# Reading a minibinder's interface with PACRG, mutation by mutation

The target is the PACRG protein from Clupeocephala, possibly a single domain of it: SCAIQVGGFLQLCGRLLQVDIEKLDYYHYLPLFFDGLCETEHPYEFFARQGIHDMLEHGGSKILPTVPQLIIPIKNALNTRNRQVICTTLKVLQHLVVSGEMVGEALVPYYRQILPILNIFKNINNPS

The starting design is a 64-residue minibinder: SLKKRILKKRFKKLMKNITKRYKKRKKKRLKKRGKGKSEEEIEAEIIMELAPEFAKELKKIFGL

Computed backbone of the complex, before any changes:
Amino acid sequence: SCAIQVGGFLQLCGRLLQVDIEKLDYYHYLPLFFDGLCETEHPYEFFARQGIHDMLEHGGSKILPTVPQLIIPIKNALNTRNRQVICTTLKVLQHLVVSGEMVGEALVPYYRQILPILNIFKNINNPS
Amino acid sequence: SLKKRILKKRFKKLMKNITKRYKKRKKKRLKKRGKGKSEEEIEAEIIMELAPEFAKELKKIFGL
């Protein structure tokens, strides 16, 4: 469900500044928010996480071209020793895969850079 | 690229500045709170204040 009942953080900011979130320069801005995945200090952590959520919800076709730029921020977050950062990053990856057409396929060339952390989770949690 | 590096620096500087504002306002309000507001309510109030400030600064950085 939508945990943001007041219309999302960036949606609120866009209304106050009269800027549609869908019109943002995703190529340059989405990676900036993804760089915040490894941060744990409030409110940086909150703004990064909410910004990613809102941009992925409203980005449509603008998300696909950004995928190559998101890999390093994702790797950095997954390579932290912080369980909450890793959990959040995995949730963001799930959202990213369904956020736009062909985004999951665009991630395939990068699986080797991401898979080690995912394989560890699979082996630990894979009863079959 | 140089544009991405400049944007990254400005974005991180903005986030550090917003964090300073948050801590300052939280400290001030916790000193003045009565029995009517929880710490969580104070934090939420400050975040709602900072959202438009953050957006205004983002607009400057992004050239909007």

The site is largely hydrophobic. Target Leu32, Phe33, Tyr44 and Phe47 offer surfaces to pack against, with the acidic Asp35 and Glu41 alongside. The binder lays two helices across this site: a lysine-rich first helix that makes both salt bridges and nonpolar contacts, and a second that contributes mainly packing.

All structures and binding effects here come from a model, with nothing measured at the bench. Each mutant is compared with its parent, the best design up to that point.

## 1. F54L

F54L leaves computed binding about where it was. In the second helix, binder Phe54 rests against target Phe9, Phe33 and Phe47. Leucine is also hydrophobic but smaller, and it keeps Phe9 and Phe47 while losing Phe33. The remaining packing seems sufficient in this setting. The starting design stays the parent.

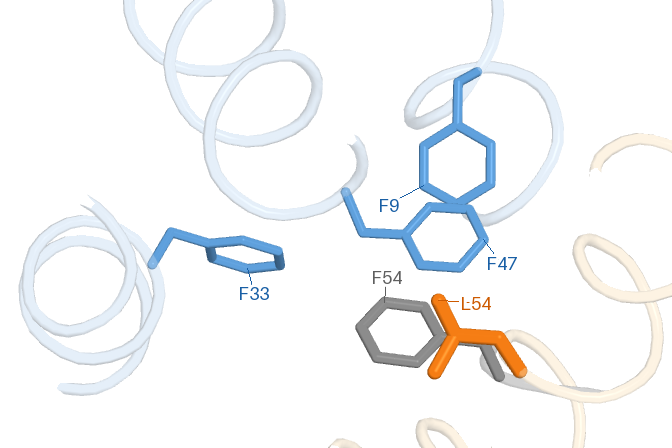
F54L beside target Phe9, Phe33 and Phe47, with the old side chain in gray, the new one in orange and target residues in blue. Dashes in these pictures mark polar contacts in a single prediction; only those that persist from model to model count as bonds in the text.

## 2. A51R

A51R brings a predicted gain. Binder Ala51, in the second helix, touches target Phe9, whereas arginine lies against target Leu12 and Phe47. Arginine has a long hydrocarbon stem beneath its charged tip, so the benefit may come from extra reach and packing surface. This mutant becomes the parent.

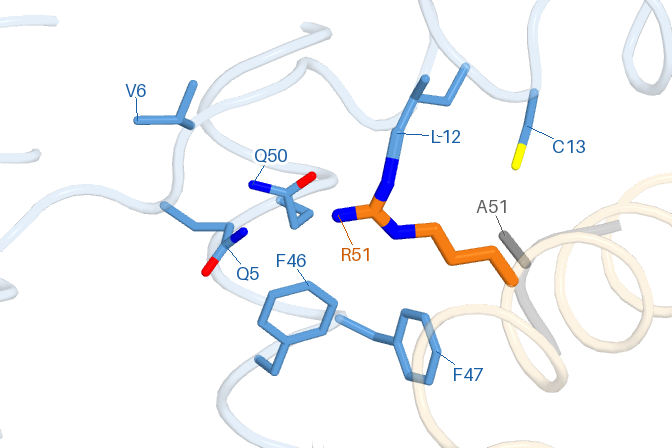
A51R among target residues including Leu12, Cys13, Phe46 and Phe47.

## 3. K16R

With K16R, computed binding goes up. Binder Lys16, in the first helix, has no lasting contact with the target, but arginine settles against target Tyr44. Its flat, charged guanidinium group suits an aromatic ring, which plausibly outweighs the loss of contact between binder Ile47 and target His42. K16R is carried forward with A51R.

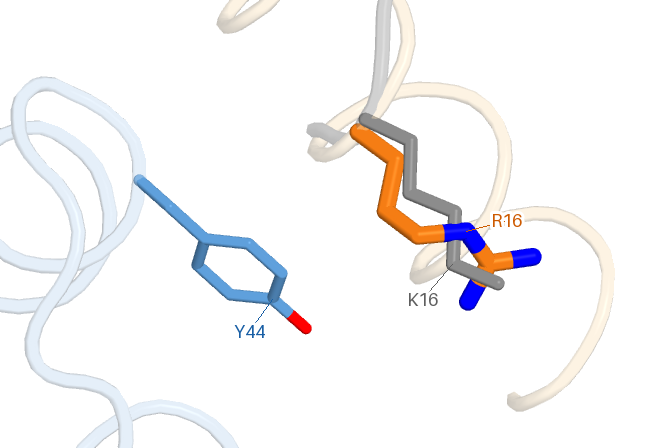
K16R next to target Tyr44.

## 4. L14I and R51M

The mutant carrying L14I and R51M scores far below the parent. In this parent, binder Arg51 hydrogen-bonds to the backbone of target Cys13 and leans on both Cys13 and target Phe47. Methionine cannot donate that bond and meets target Leu16 instead. Elsewhere, binder Leu7 picks up target His28.

Binder position 14, in the first helix, makes no consistent target contact as either residue, although branched isoleucine could disturb the helix or its packing. The loss cannot be assigned to either mutation from this pair, and neither is kept.

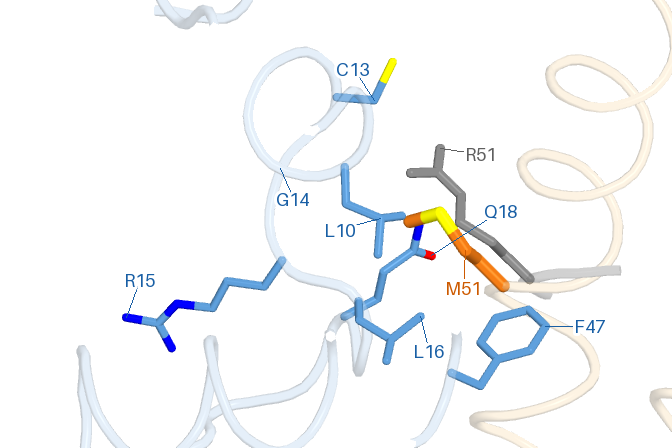
R51M near target Cys13, Leu16 and Phe47.

## 5. M15R

M15R produces a large predicted loss. Binder Met15 extends from the first helix to nestle among target Tyr44, Phe47 and Ala48. Arginine retains Tyr44 and forms a salt bridge with target Glu39, but gives up the other two, and binder Ile18 also loses target Phe47.

New contacts from binder Lys3 and Leu7 to target His28, and from binder Phe11 to target Tyr44, do not compensate. A salt bridge is probably a poor trade for hydrophobic packing here. The parent keeps Met15.

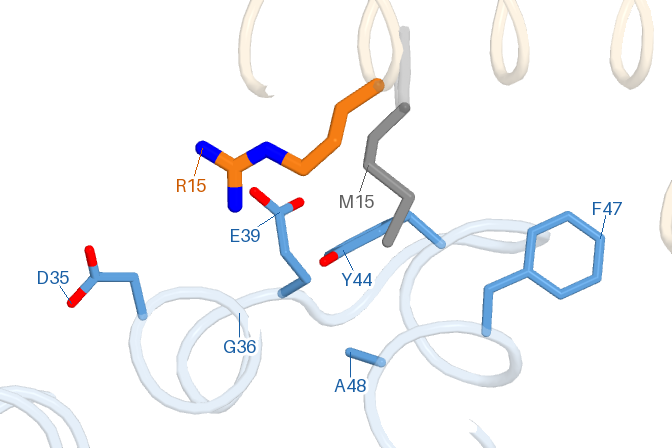
M15R with target Glu39, Tyr44, Phe47 and Ala48 nearby.

## 6. K3Y

The K3Y mutant is expected to be a much weaker binder. Binder Lys3 sits near the start of the first helix and has no stable target partner in the parent. With tyrosine there, the model cannot place the binder reliably. The contacts do not explain this result, and the mutation is dropped.

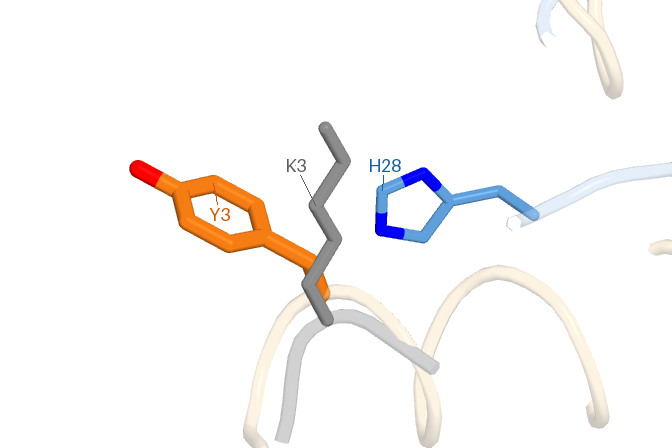
K3Y near target His28, with the mutant laid onto the parent's pose.

## 7. K8R and K12R

Together, K8R and K12R score above the parent. Both lie in the first helix. Binder Arg8 preserves the lysine's packing against target Leu32 and its salt bridge with target Asp35, while binder position 12 only grazes target Tyr44 before and after.

The contacts therefore show no clear cause. Arginine's broader hydrogen-bonding group or its tendency to form helices might help, but neither mutation can be credited alone. Both join A51R and K16R in the parent.

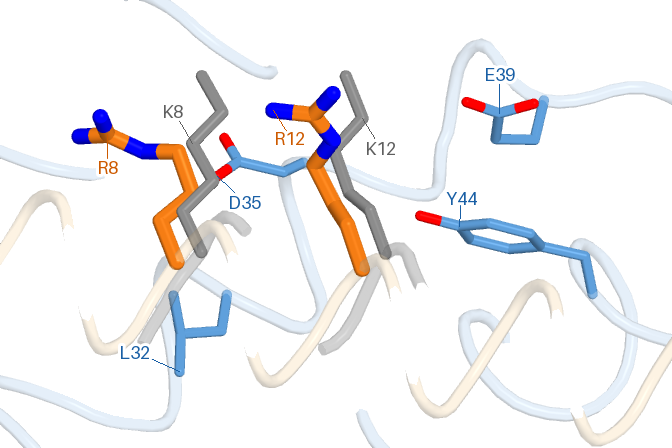
K8R and K12R alongside target Leu32, Asp35, Glu39 and Tyr44.

## 8. F54L

Made in the current parent, F54L sends computed binding sharply down. Binder Phe54 now sits against target Leu16, Phe33 and Phe47, and leucine holds only Phe47. Binder Met15 also loses target Ala48.

In mutant 1, leucine still had target Phe9 to lean on. Its surroundings have since shifted, and the smaller side chain apparently no longer fills the space. A mutation tolerated in one background can be costly in another. Phe54 stays.

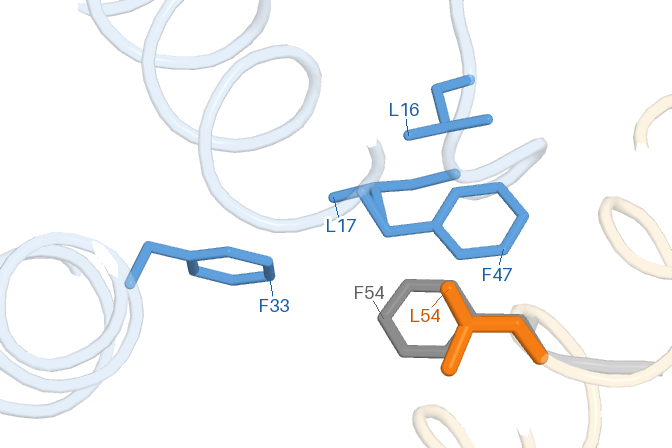
F54L amid target Leu16, Leu17, Phe33 and Phe47.

## 9. K9R

K9R scores about level with the parent. Neither lysine nor arginine at this first-helix position engages the target in a sustained way. Keeping the same charge at a position without a partner would be expected to change little, and the mutation is not carried forward.

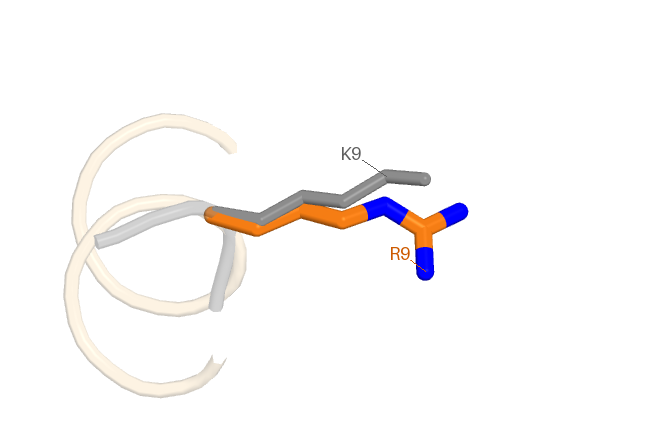
K9R, with no target residue close enough to be drawn.

## 10. E43K

E43K makes the design far less likely to bind, by the model. Binder Glu43, in the second helix, only brushes target Gln5, and the lysine mutant has no dependable bound arrangement. So slight a contact does not account for the loss. Reversing a charge in an already very positive binder might upset its internal electrostatics, but that is conjecture. The parent is unchanged.

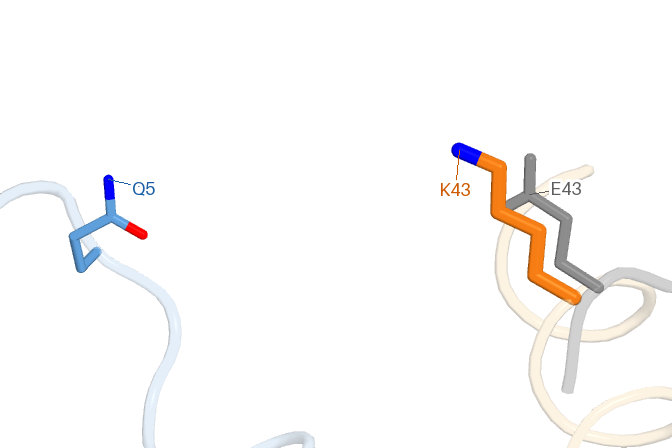
E43K beside target Gln5.

## 11. L2R and F54L

Combining L2R with F54L gives a large predicted loss. Binder Leu2, at the start of the first helix, has no regular target contact, while binder Phe54 packs against target Leu16, Phe33 and Phe47. The mutant's placement is too uncertain to read new contacts. F54L alone is very costly in this same parent (mutant 8), so it could suffice as the cause, leaving the effect of L2R unknown. Both are discarded.

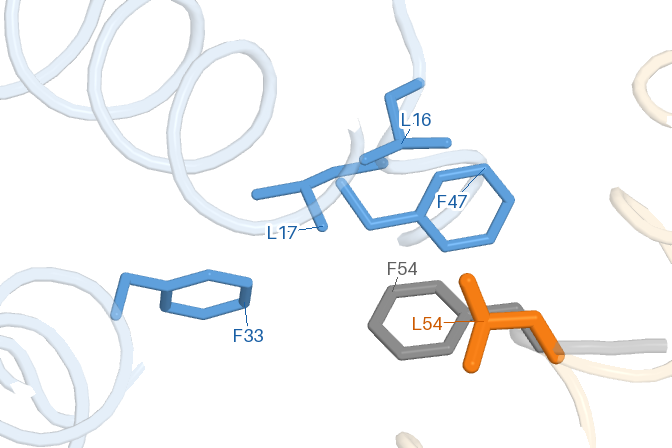
F54L near target Leu16, Leu17, Phe33 and Phe47, with the mutant superimposed on the parent's pose.

## 12. I47F and F54W

With I47F and F54W, computed binding falls steeply. Binder Ile47 fits against target Leu10, Pro43, Phe46 and Phe47, and binder Phe54 shares that last partner from farther along the second helix. Both replacements are bulkier, and the model finds no convincing complex. Crowding is a reasonable guess, though either mutation or both could be responsible. Neither is adopted.

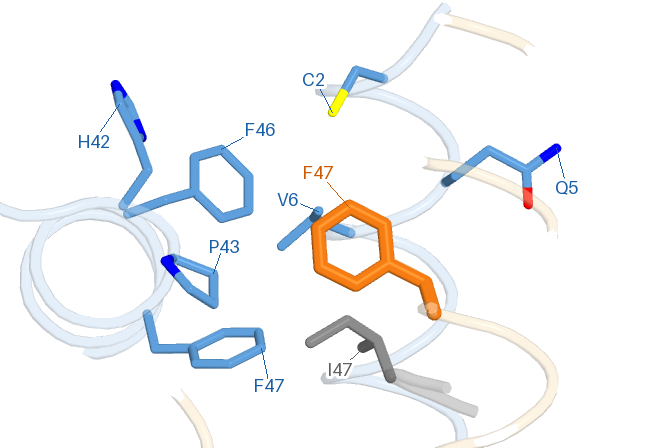
Binder mutation I47F among target residues including Pro43, Phe46 and Phe47.

## 13. R51M

R51M alone makes no appreciable difference to predicted binding. Binder Arg51 now hydrogen-bonds to target Ser1 and the backbone of target Arg15, and lies along target Leu16 and Gln18. Methionine exchanges these for nonpolar contacts with target Ile4, Phe9 and Leu12. Nearby, binder Phe54 trades target Leu16 for Phe9, and binder Ala55 gains target Cys13 and Leu17.

The new packing seems to offset the lost hydrogen bonds. This casts suspicion on L14I in mutant 4, although that mutant has a different parent. Arg51 is retained.

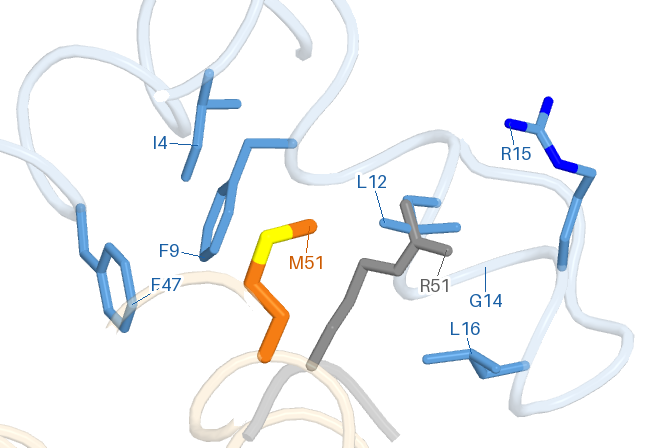
R51M with target Ile4, Phe9, Leu12, Arg15 and Leu16 around it.

## 14. M15F and F62Y

The pair M15F and F62Y scores far below the parent. Binder Met15 occupies the patch formed by target Tyr44, Phe47 and Ala48. Near the end of the second helix, binder Phe62 rests on target Tyr29 and Leu32 and makes a backbone hydrogen bond to Tyr29.

No trustworthy pose emerges for the mutant. A rigid ring may fit poorly where methionine can flex, or tyrosine's hydroxyl may be costly to bury, but the two effects are not separated. The parent stands.

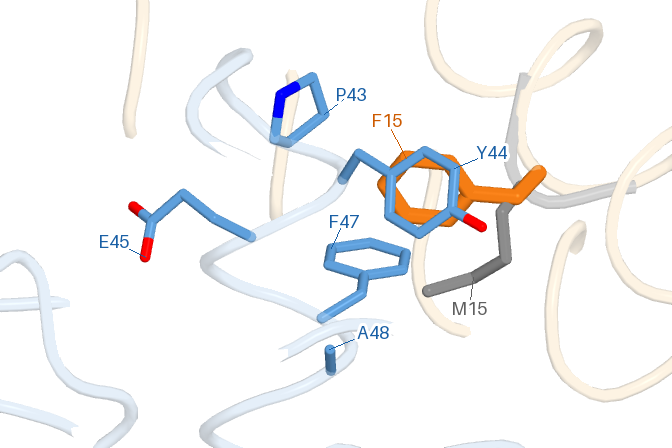
M15F near target Tyr44, Phe47 and Ala48, with the mutant overlaid on the parent's pose.

## 15. Y22F and I47Y

Y22F with I47Y is expected to give a far weaker binder. Binder Tyr22, in the first helix, touches target His42 and Pro43, and binder Ile47 meets the same proline from the second. The mutations remove a hydroxyl at one position and introduce a large, partly polar ring at the other, leaving the binding geometry unresolved.

As in mutant 12, an aromatic residue at binder position 47 accompanies a large loss, but neither mutant tests it alone. Both mutations are set aside.

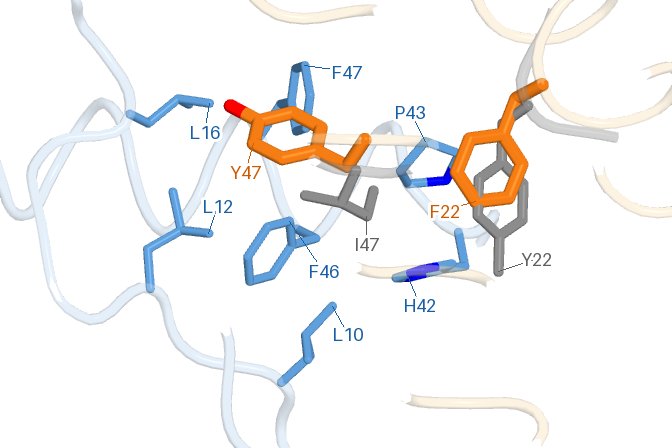
I47Y and Y22F around target His42, Pro43, Phe46 and Phe47, with the mutant laid onto the parent's pose.

## 16. L7S and R51D

L7S and R51D together cause a large drop in computed binding. Binder Leu7, in the first helix, lies against target His28 and Tyr29, while binder Arg51 hydrogen-bonds to target Ser1 and the Arg15 backbone. The model cannot settle on a pose for the mutant. Serine offers little nonpolar surface, and short, negative aspartate can probably reproduce neither arginine's bonds nor methionine's packing. Either could contribute, and neither is kept.

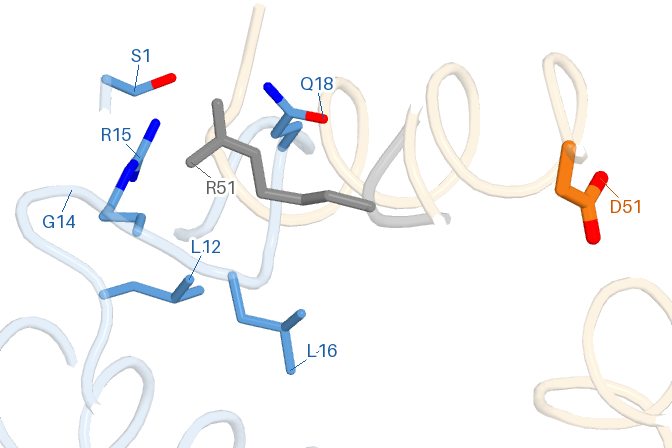
R51D near target Ser1, Arg15, Leu16 and Gln18, with the mutant superimposed on the parent's pose.

## The final design and what PACRG favors

The best design is mutant 7, which carries K8R, K12R, K16R and A51R. It scores far above the starting design, and its interface is predicted with confidence.

Its sequence is: SLKKRILRKRFRKLMRNITKRYKKRKKKRLKKRGKGKSEEEIEAEIIMELRPEFAKELKKIFGL

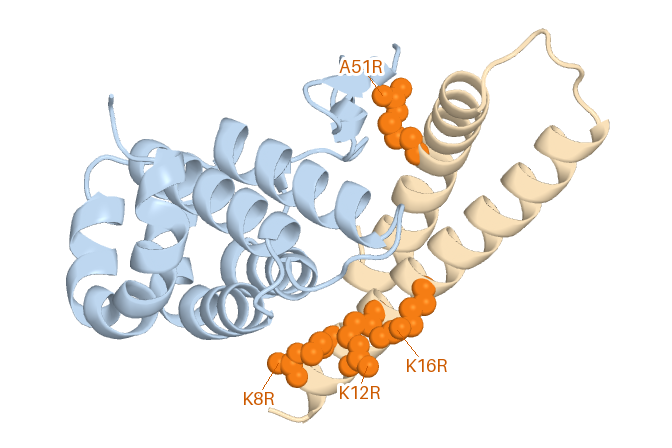
The whole final complex, with the target in pale blue, the binder in pale orange and side chains that differ from the start as orange spheres.

The predictions favor a closely fitted hydrophobic center. Binder Phe11, Met15, Ile18, Ile47 and Phe54 cover the surface around target Phe33 and Phe47, flanked by binder Leu7, Tyr22 and Phe62. The most direct evidence supports nonpolar methionine at position 15 and, in the final background, phenylalanine at 54. The others are supported only by their contacts or by paired mutations.

Around that center, the model favors long side chains. Binder Arg16 suits target Tyr44, and positive residues at binder positions 8 and 23 pair with target Asp35 and Glu41, respectively. Arginines at binder positions 8 and 12 help as a pair. Binder position 51 appears to need reach more than charge, since arginine scores above alanine and methionine roughly matches arginine in the final design.

The predictions argue against putting a charge at binder position 15, shrinking Phe54, or introducing larger aromatic rings at the interface in the combinations tried. They also disfavor K3Y and E43K, so a residue with little target contact is not necessarily free to change.